A methionine on one of the target's helices lay at the heart of this site, beside an exposed strand edge and the chain's N-terminal stretch. The target was an IclR-ED domain-containing protein from an unclassified Streptomyces, and the binder was a 68-residue miniprotein. All structures and binding effects here were computed rather than measured, so even the plausible ones remain predictions.

Target sequence: MSIPVGSRFPAYATAMGRVLLSGLDEDAFRAYLERVDLQPLTGHTVRDIEQLRAIITAAREERHCVADRELNQSLRAVAVPVHDRSGVPIAAADIAAGTGTRTLDELRAMVPHLRQCATGIETDLRLVSGP

Starting binder: GPPPRATDRVYVLSPDGRPRRERVSSLSSLEDDDGRPVVLIAYLAPDGDIVILDLDALAAALRRRAAR

Folding the sequences together gives this model.
């Protein structure tokens, strides 16, 4: 499976999207939940708004999120936030794997290393952004 | 073959689990040629989608937001 640069996916069905949604202020998050249409992309896709709210609330507290076969039957992922200088999540960093390649527990075990990577991305963003 | 472009800046996790910053031959794969997981980066678009970006594209997108 390939996920090229420029690909777009619904935030509610992805680990990265859930991490990014967890970074929204209260009004923006409420507006998202009021407008989102939770299309069942698979039999595992989140089915109701209160379930999604609980998932995103947990992602904010834990500073990571997993998603298992919610976007695609064959895909699972783990994501962590990438922050600006003020500590606000501005991007998400993610590892995705085929369901036959890695278990959810293996992905969760990668969170500390993925956070180190996110810190590296934050540093690189400062250097690339220039003056 | 020609080397990857400078805009192909991604992180991979090495076999010992440590992150390494590398240029990869393809950004469309979940793993590099050595089986190391490729770290994807995304931002949240206003319409409620995430968009997969490389590091340079992310930096450019953030500059546009800051300039408003």
């Amino acid at each position: 499976m390939s996920i090229p640069v420029g690909s777009r996916f619904p935030a509610y069905a992805t680990a990265m999207g859930r991490v990014l949604l967890s970074g929204l202020d209260e009004d923006a998050f409420r507006a998202y939940l009021e407008r989102v249409d939770l299309q069942p992309l698979t039999g595992h896709t989140v089915r109701d708004i209160e379930q999604l709210r609980a998932i995103i609330t947990a992602a904010r507290e834990e500073r990571h999120c997993v998603a298992d076969r919610e976007l695609n039957q064959s895909l699972r992922a783990v994501a962590v936030p990438v922050h600006d200088r003020s500590g606000v999540p501005i991007a998400a960093a993610d590892i995705a794997a085929g369901t036959g390649t890695r278990t959810l527990d293996e992905l969760r075990a990668m969170v500390p290393h993925l956070r180190q990577c996110a810190t590296g991305i934050e540093t690189d963003l400062r250097l690339v952004s220039g003056p | 073959g020609p080397p990857p472009r400078a805009t192909d800046r991604v992180y991979v996790l090495s076999p010992d689990g440590r992150p390494r910053r590398e240029r990869v031959s393809s950004l469309s794969s979940l793993e590099d040629d050595d089986g190391r997981p490729v770290v994807l980066i995304a931002y949240l678009a206003p319409d409620g989608d995430i968009v997969i970006l490389d590091l340079d594209a992310l930096a450019a997108a953030l500059r546009r937001r800051a300039a408003r």

That methionine was the target's M16, contacted by binder residues L40, A42, I50 and I52. The binder's third strand paired with target A92 and D94, and its fourth with the stretch from G6 to A11. Each variant was built on and compared with the working design, initially this starting binder.

## Variant 1: L44A/D54Y

L44A/D54Y left predicted binding about the same. Binder L44 had rested against target L20 and L24, whereas alanine only grazed L20. Binder Y54 settled against target V5, which the aspartate had hardly reached. A hydrophobic gain may have offset a hydrophobic loss, and the pair was not kept.

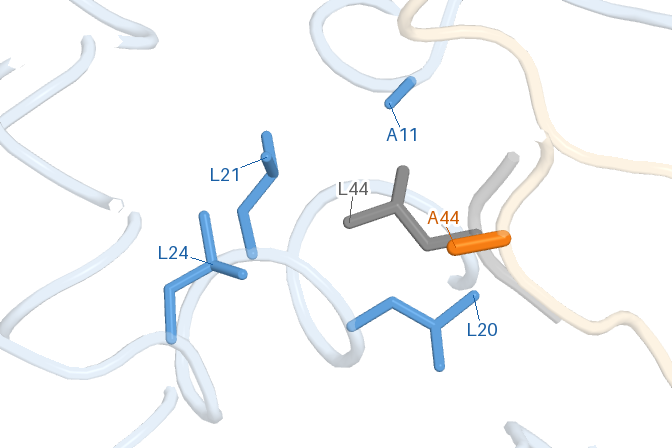
L44A near target A11, L20, L21 and L24, with the old side chain gray, the new one orange and target residues blue. Each close-up shows one of several predicted models, with close polar atoms joined by dashes; the discussion ignores those that don't recur across predictions.

## Variant 2: P19N/R63E

P19N/R63E brought no appreciable predicted change and was set aside. Binder P19 had lain against target Q116 and C117, and R63 had brushed target V128 and S129. Neither replacement held a contact, which suggested that these interactions contributed little.

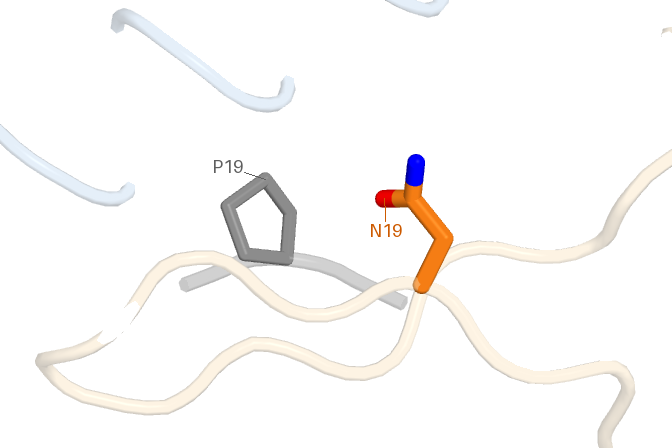
P19N, with the old binder laid onto the new pose and no target residue near enough to draw.

## Variant 3: L30M/L40Y

With L30M/L40Y, predicted binding stayed level. Binder M30 still reached target A96 and A97 but lost I3. Binder Y40 gave up target M16 while keeping I3 and the backbone hydrogen bond to D94. An aromatic ring apparently fitted here without disturbing strand pairing, but the working design stayed as it was.

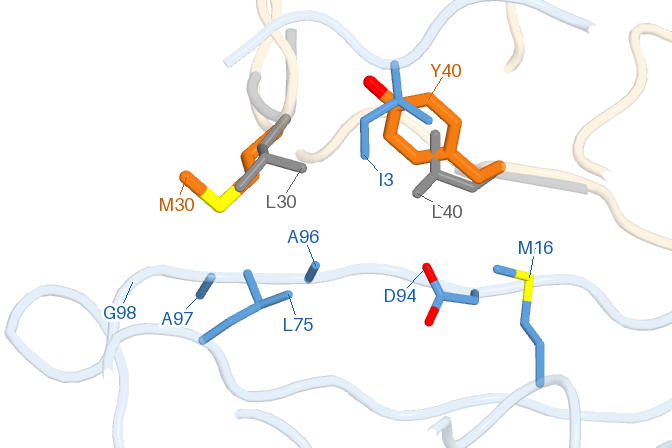
L30M/L40Y among target I3, M16, L75, D94, A96 and A97.

## Variant 4: Y11S/A42R

Y11S/A42R was expected to be a far weaker binder. Binder Y11 had covered target C117, G120 and I121 and hydrogen-bonded to D124 and the G120 backbone, while A42 had sat against target M16 and paired with A92. The variant could not be placed reliably, so its contacts were unknown. Removing a broad ring and forcing a long, charged side chain against methionine were both plausible causes.

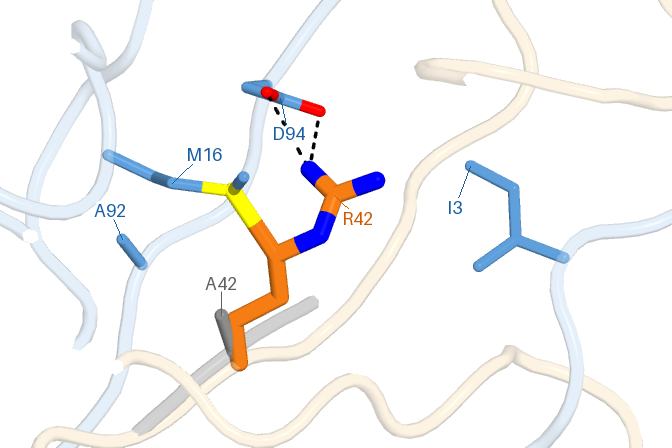
A42R with target I3, M16, A92 and D94.

## Variant 5: L40F/A42L

L40F/A42L produced a large predicted loss. Both positions kept their backbone bonds, and binder L42 still touched target M16, but binder F40 and I52 no longer did. Those modest changes did not explain so large a drop, although leucine may have crowded a space that suited alanine.

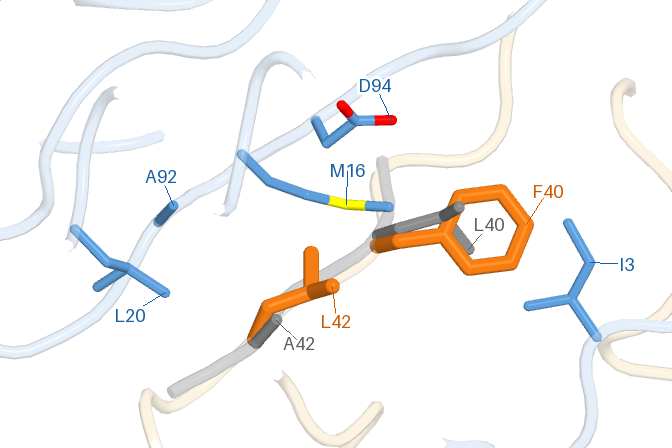
L40F/A42L beside target I3, M16, L20, A92 and D94.

## Variant 6: R18K/I52L

Predicted binding was essentially unchanged by R18K/I52L, which was not kept. Binder position 18 had no lasting target contact with either side chain. Binder L52 lost side-chain contact with target V5 and S7 but retained I3, F9, M16 and the backbone bonds to G6 and S7. Either branched hydrocarbon seemed to serve.

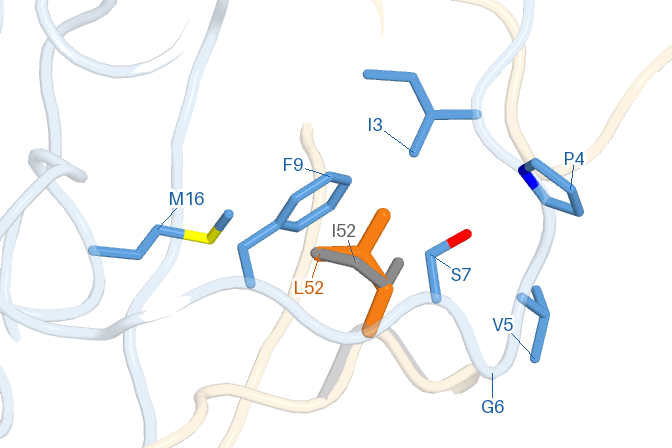
I52L among target I3, V5, G6, S7, F9 and M16.

## Variant 7: P37H/L40F

P37H/L40F gave a predicted gain and became the working design. Binder P37 had touched only target I95, whereas histidine also reached M110 and R102, hydrogen-bonding to the latter, though binder E31 lost its salt bridge to that arginine. Binder F40 kept target I3 and the D94 backbone bond but lost M16.

The new contacts pointed toward H37 without isolating it. Since F40 was acceptable here, A42L became the likelier source of trouble in variant 5.

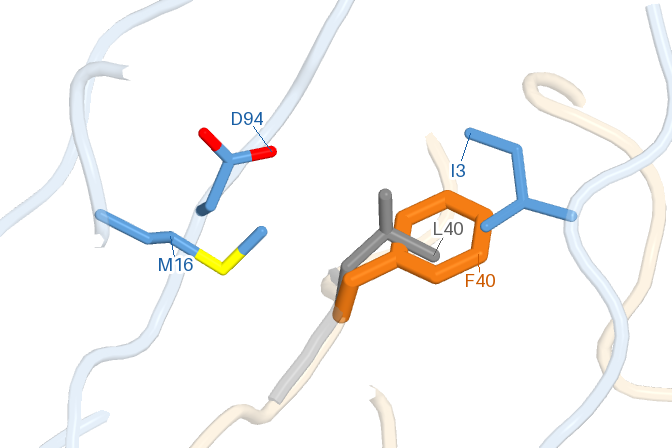
L40F next to target I3, M16 and D94.

## Variant 8: L13Y/L27M

Predicted binding was weaker with L13Y/L27M. Binder L13 had nestled among target M110, H113 and L114. Tyrosine hydrogen-bonded to H113 and touched I95, but left M110 and L114, and binder G17 lost its own bond to H113. Binder M27 kept target V5 and added a backbone bond to S2, while binder S28 lost its pairing with target I3. The new polar contacts apparently did not make up for the losses.

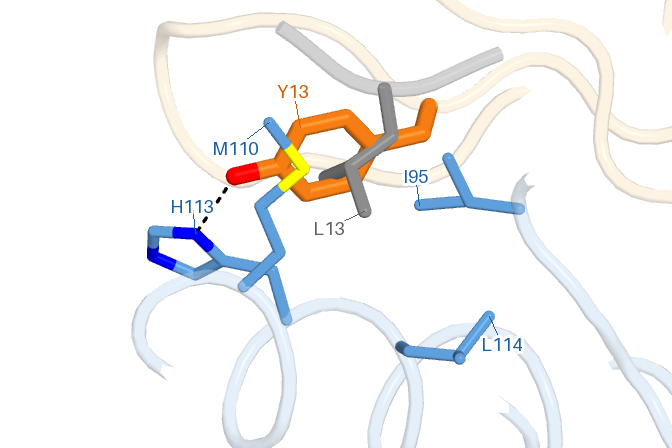
L13Y with target I95, M110, H113 and L114.

## Variant 9: R21Y/L30Y

R21Y/L30Y was expected to be a weaker binder. Binder R21 had formed a salt bridge with target D124, and tyrosine put nothing in its place. Binder Y30 left target M1 and I3 for L75, A97 and G98, keeping A96 and bonding to the G98 backbone. Neighboring binder residues 27 and 28 also lost contacts with the target's N-terminal stretch. That loosening may have mattered, since variant 3 had shed the same salt bridge without a predicted cost.

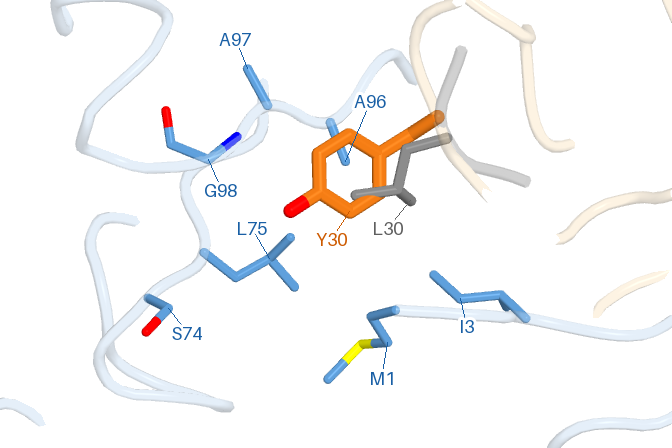
L30Y among target M1, I3, L75, A96, A97 and G98.

## Variant 10: H37F/Y43R

H37F/Y43R made no clear difference to predicted binding and was not adopted. Binder F37 lost the hydrogen bond to target R102 but kept I95, R102 and M110 as neighbors and added L107. Extra nonpolar contact, or the restored bridge from binder E31 to R102, may have compensated. Binder position 43 only skimmed target L20 and I90 in either form.

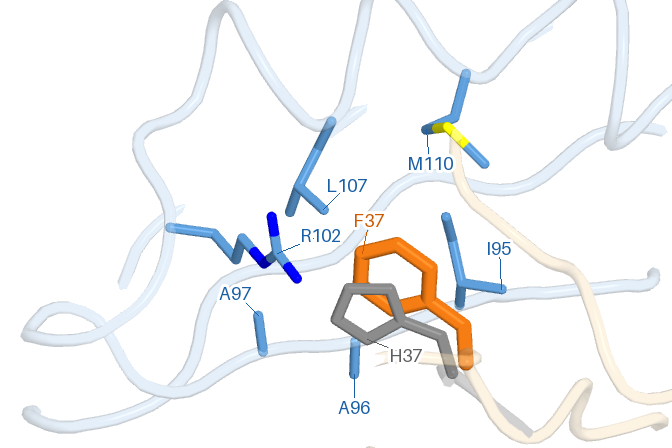
H37F against target I95, R102, L107 and M110.

## Variant 11: L13Y/S28N

The result of L13Y/S28N was a predicted loss. Binder Y13 again exchanged target M110 and L114 for I95 and a hydrogen bond to H113, again with the loss of binder G17's bond. Binder N28 lost the backbone pairing with target I3 and scarcely reached M1. Two similar results with different partners suggested that tyrosine fitted position 13 less well than leucine.

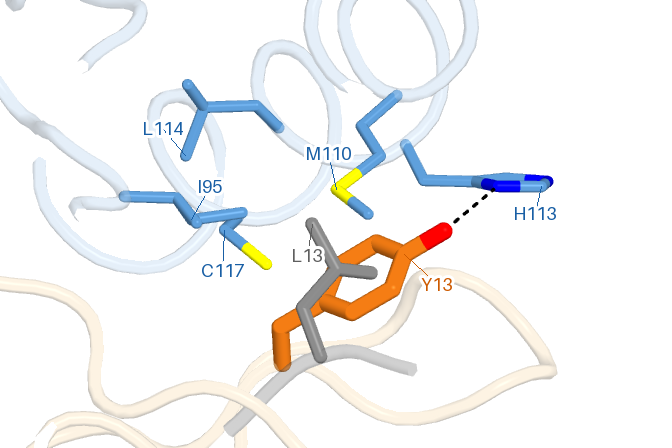
L13Y beside target I95, M110, H113, L114 and C117.

## Variant 12: L27F/A59L

For L27F/A59L, predicted binding was weaker. Binder F27 touched target V5 just as leucine had. Binder L59 extended alanine's contact with target V128 to D124 and L125, but binder Y11 and L55 lost their interactions with D124. The larger side chain may have shifted the binder's helix at the expense of existing contacts.

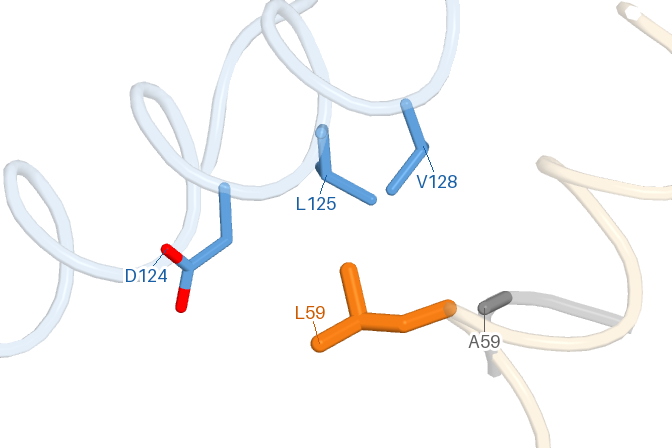
A59L near target D124, L125 and V128, with the old binder laid onto the new pose.

## Variant 13: D8Y/I41T

D8Y/I41T was expected to be a stronger binder and was carried forward. Binder D8 had made no consistent contact, while tyrosine lay against target V5, a suitable nonpolar partner for a ring. Binder position 41 moved from target I121 to A93, which binder V39 also regained. Threonine is smaller than isoleucine but shares its strand-friendly branching, so it may have let the strand sit closer. Neither substitution was tested alone.

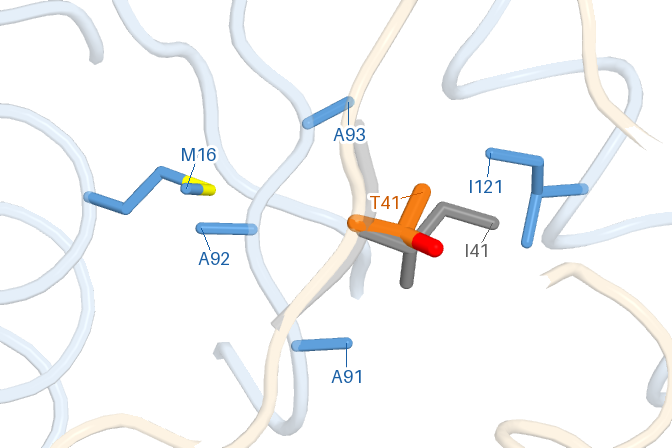
I41T with target M16, A91, A92, A93 and I121.

## Variant 14: D16Q/L58M

D16Q/L58M was predicted to bind about as well as the working design and did not replace it. Binder position 16 remained at the fringe of target H113. Binder M58 kept target A91 and added L125, a nonpolar contact that brought no evident benefit.

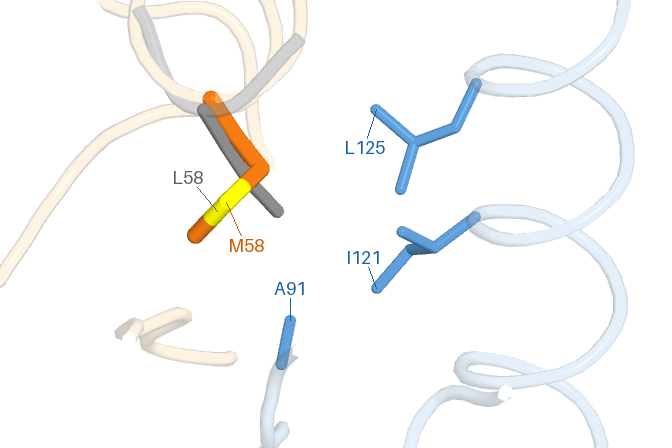
L58M near target A91, I121 and L125.

## Variant 15: A42G/V51M

A42G/V51M showed neither a predicted gain nor a loss and was dropped. Binder G42 lost target M16 but preserved the backbone bond to A92, and binder I52 picked up M16. Binder M51 met target G6 and R8 as valine had. Alongside variants 4 and 5, this suggested that position 42 needed to be small.

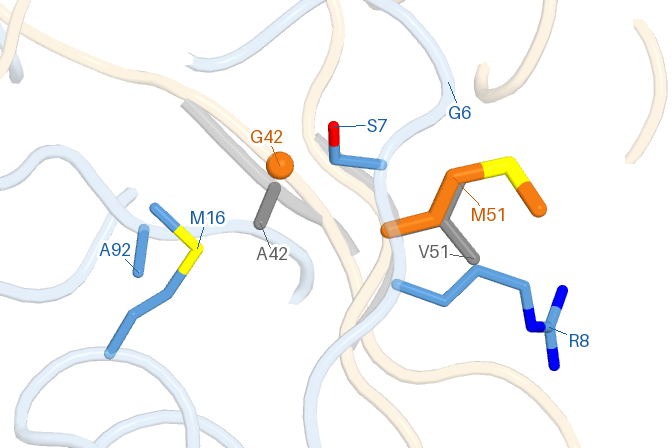
A42G/V51M with target G6, S7, R8, M16 and A92.

## Variant 16: V39F/L44F

Predicted binding was far weaker with V39F/L44F. Binder F39 kept target L114 and traded A93 for I95 and C117. Binder F44 added target A11, L21 and Y32 to leucine's L20 and L24. The wider contacts did not explain the result; one or both rings may have been too bulky for the space.

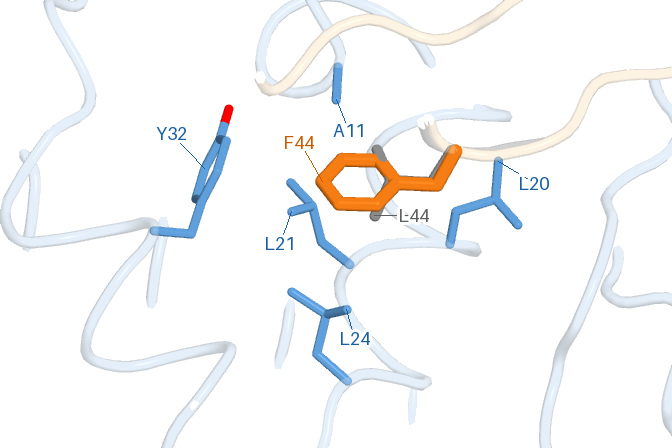
L44F among target A11, L20, L21, L24 and Y32.

## Variant 17: I50K/L53A

I50K/L53A led to a predicted loss. Binder I50 had filled a patch formed by target F9, A11, T14 and M16 and paired with the F9 backbone, whereas lysine kept only a side-chain contact with F9. Binder position 53, previously marginal, now made the backbone bonds to target G6 and S7. The strand seemed to have slipped, perhaps because a charge suited that largely nonpolar patch poorly.

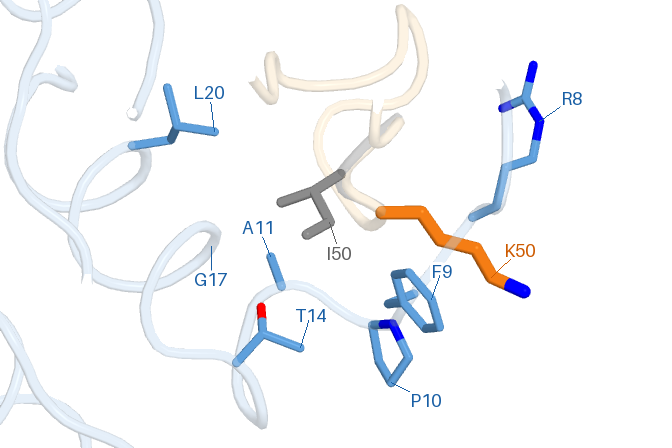
I50K near target R8, F9, A11, T14 and L20.

## Variant 18: G35S/D49I

With G35S/D49I, predicted binding held steady, and the working design was retained. Binder position 35 lost a glancing contact with target R102. Binder I49 gave up the salt bridge to target R8 and took on the contacts characteristic of I50: F9, A11, T14, M16 and the F9 backbone. This looked like a one-residue slide of the strand that still left an isoleucine in the patch.

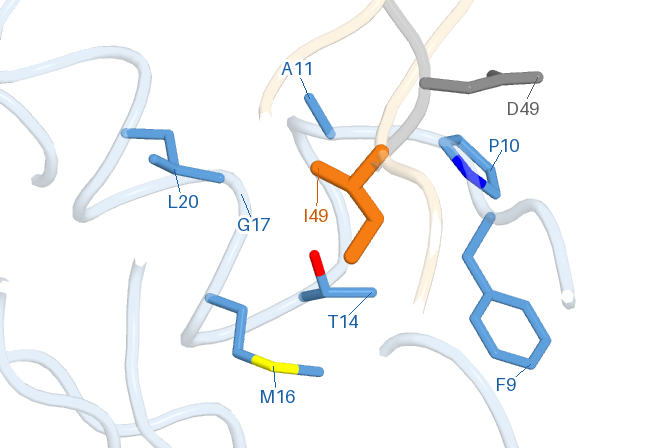
D49I against target F9, A11, T14 and M16.

## Variant 19: L30D/H37Q

L30D/H37Q yielded a predicted gain and was kept. Binder L30, by then touching only target A97, gave way to an aspartate that hydrogen-bonded to the backbone of target M1, as binder S29 now did too. Binder Q37 kept target I95, lost M110 and made a hydrogen bond to R102 that histidine had no longer been making. Both polar groups found partners, so the credit could not be divided.

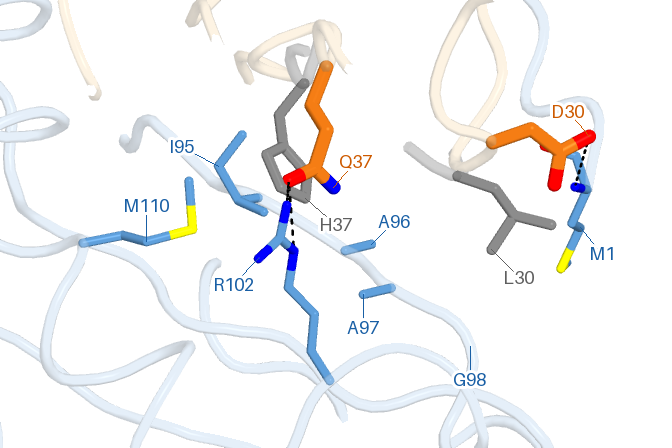
L30D/H37Q with target M1, I95, A97, R102 and M110.

## What the target wanted

The best design was variant 19, carrying D8Y/L30D/P37Q/L40F/I41T. It was expected to be a far stronger binder than the start, and its interface was modelled with confidence.

Final binder: GPPPRATYRVYVLSPDGRPRRERVSSLSSDEDDDGRQVVFTAYLAPDGDIVILDLDALAAALRRRAAR

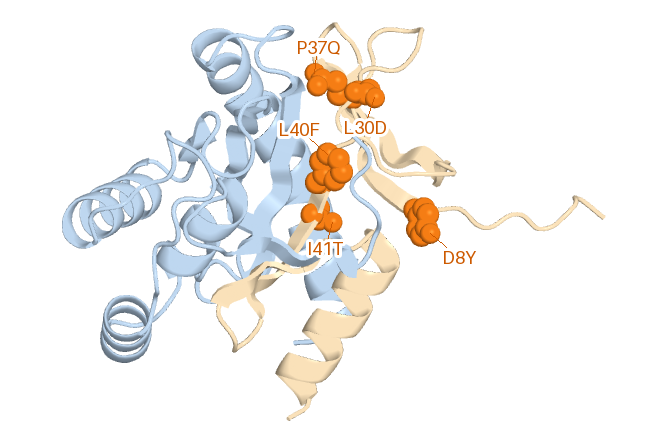
The whole final complex, with the target pale blue, the binder pale orange and side chains that differ from the start as orange spheres.

The predictions favored two paired binder strands around target M16. On one, F40 and a small residue at 42 bonded to the backbone of target D94 and A92, with T41 against A93 and medium-sized aliphatic residues at 39 and 44. The other needed a nonpolar side chain, normally I50, in the patch by target F9 and M16, and accepted isoleucine or leucine at 52.

Further out, the predictions favored keeping binder Y11 and L13 against the target helix bearing H113, C117 and I121. The preferred design also had a ring at 8 over target V5 and hydrogen-bonding groups at 30 and 37 for the target's M1 backbone and R102, although phenylalanine had been tolerated at 37.

They disfavored bulk at binder position 42, tyrosine at 13, lysine at 50 and phenylalanines at 39 and 44 together, and gave no support to enlarging A59. Because substitutions always came in pairs, each single-position preference remained an inference.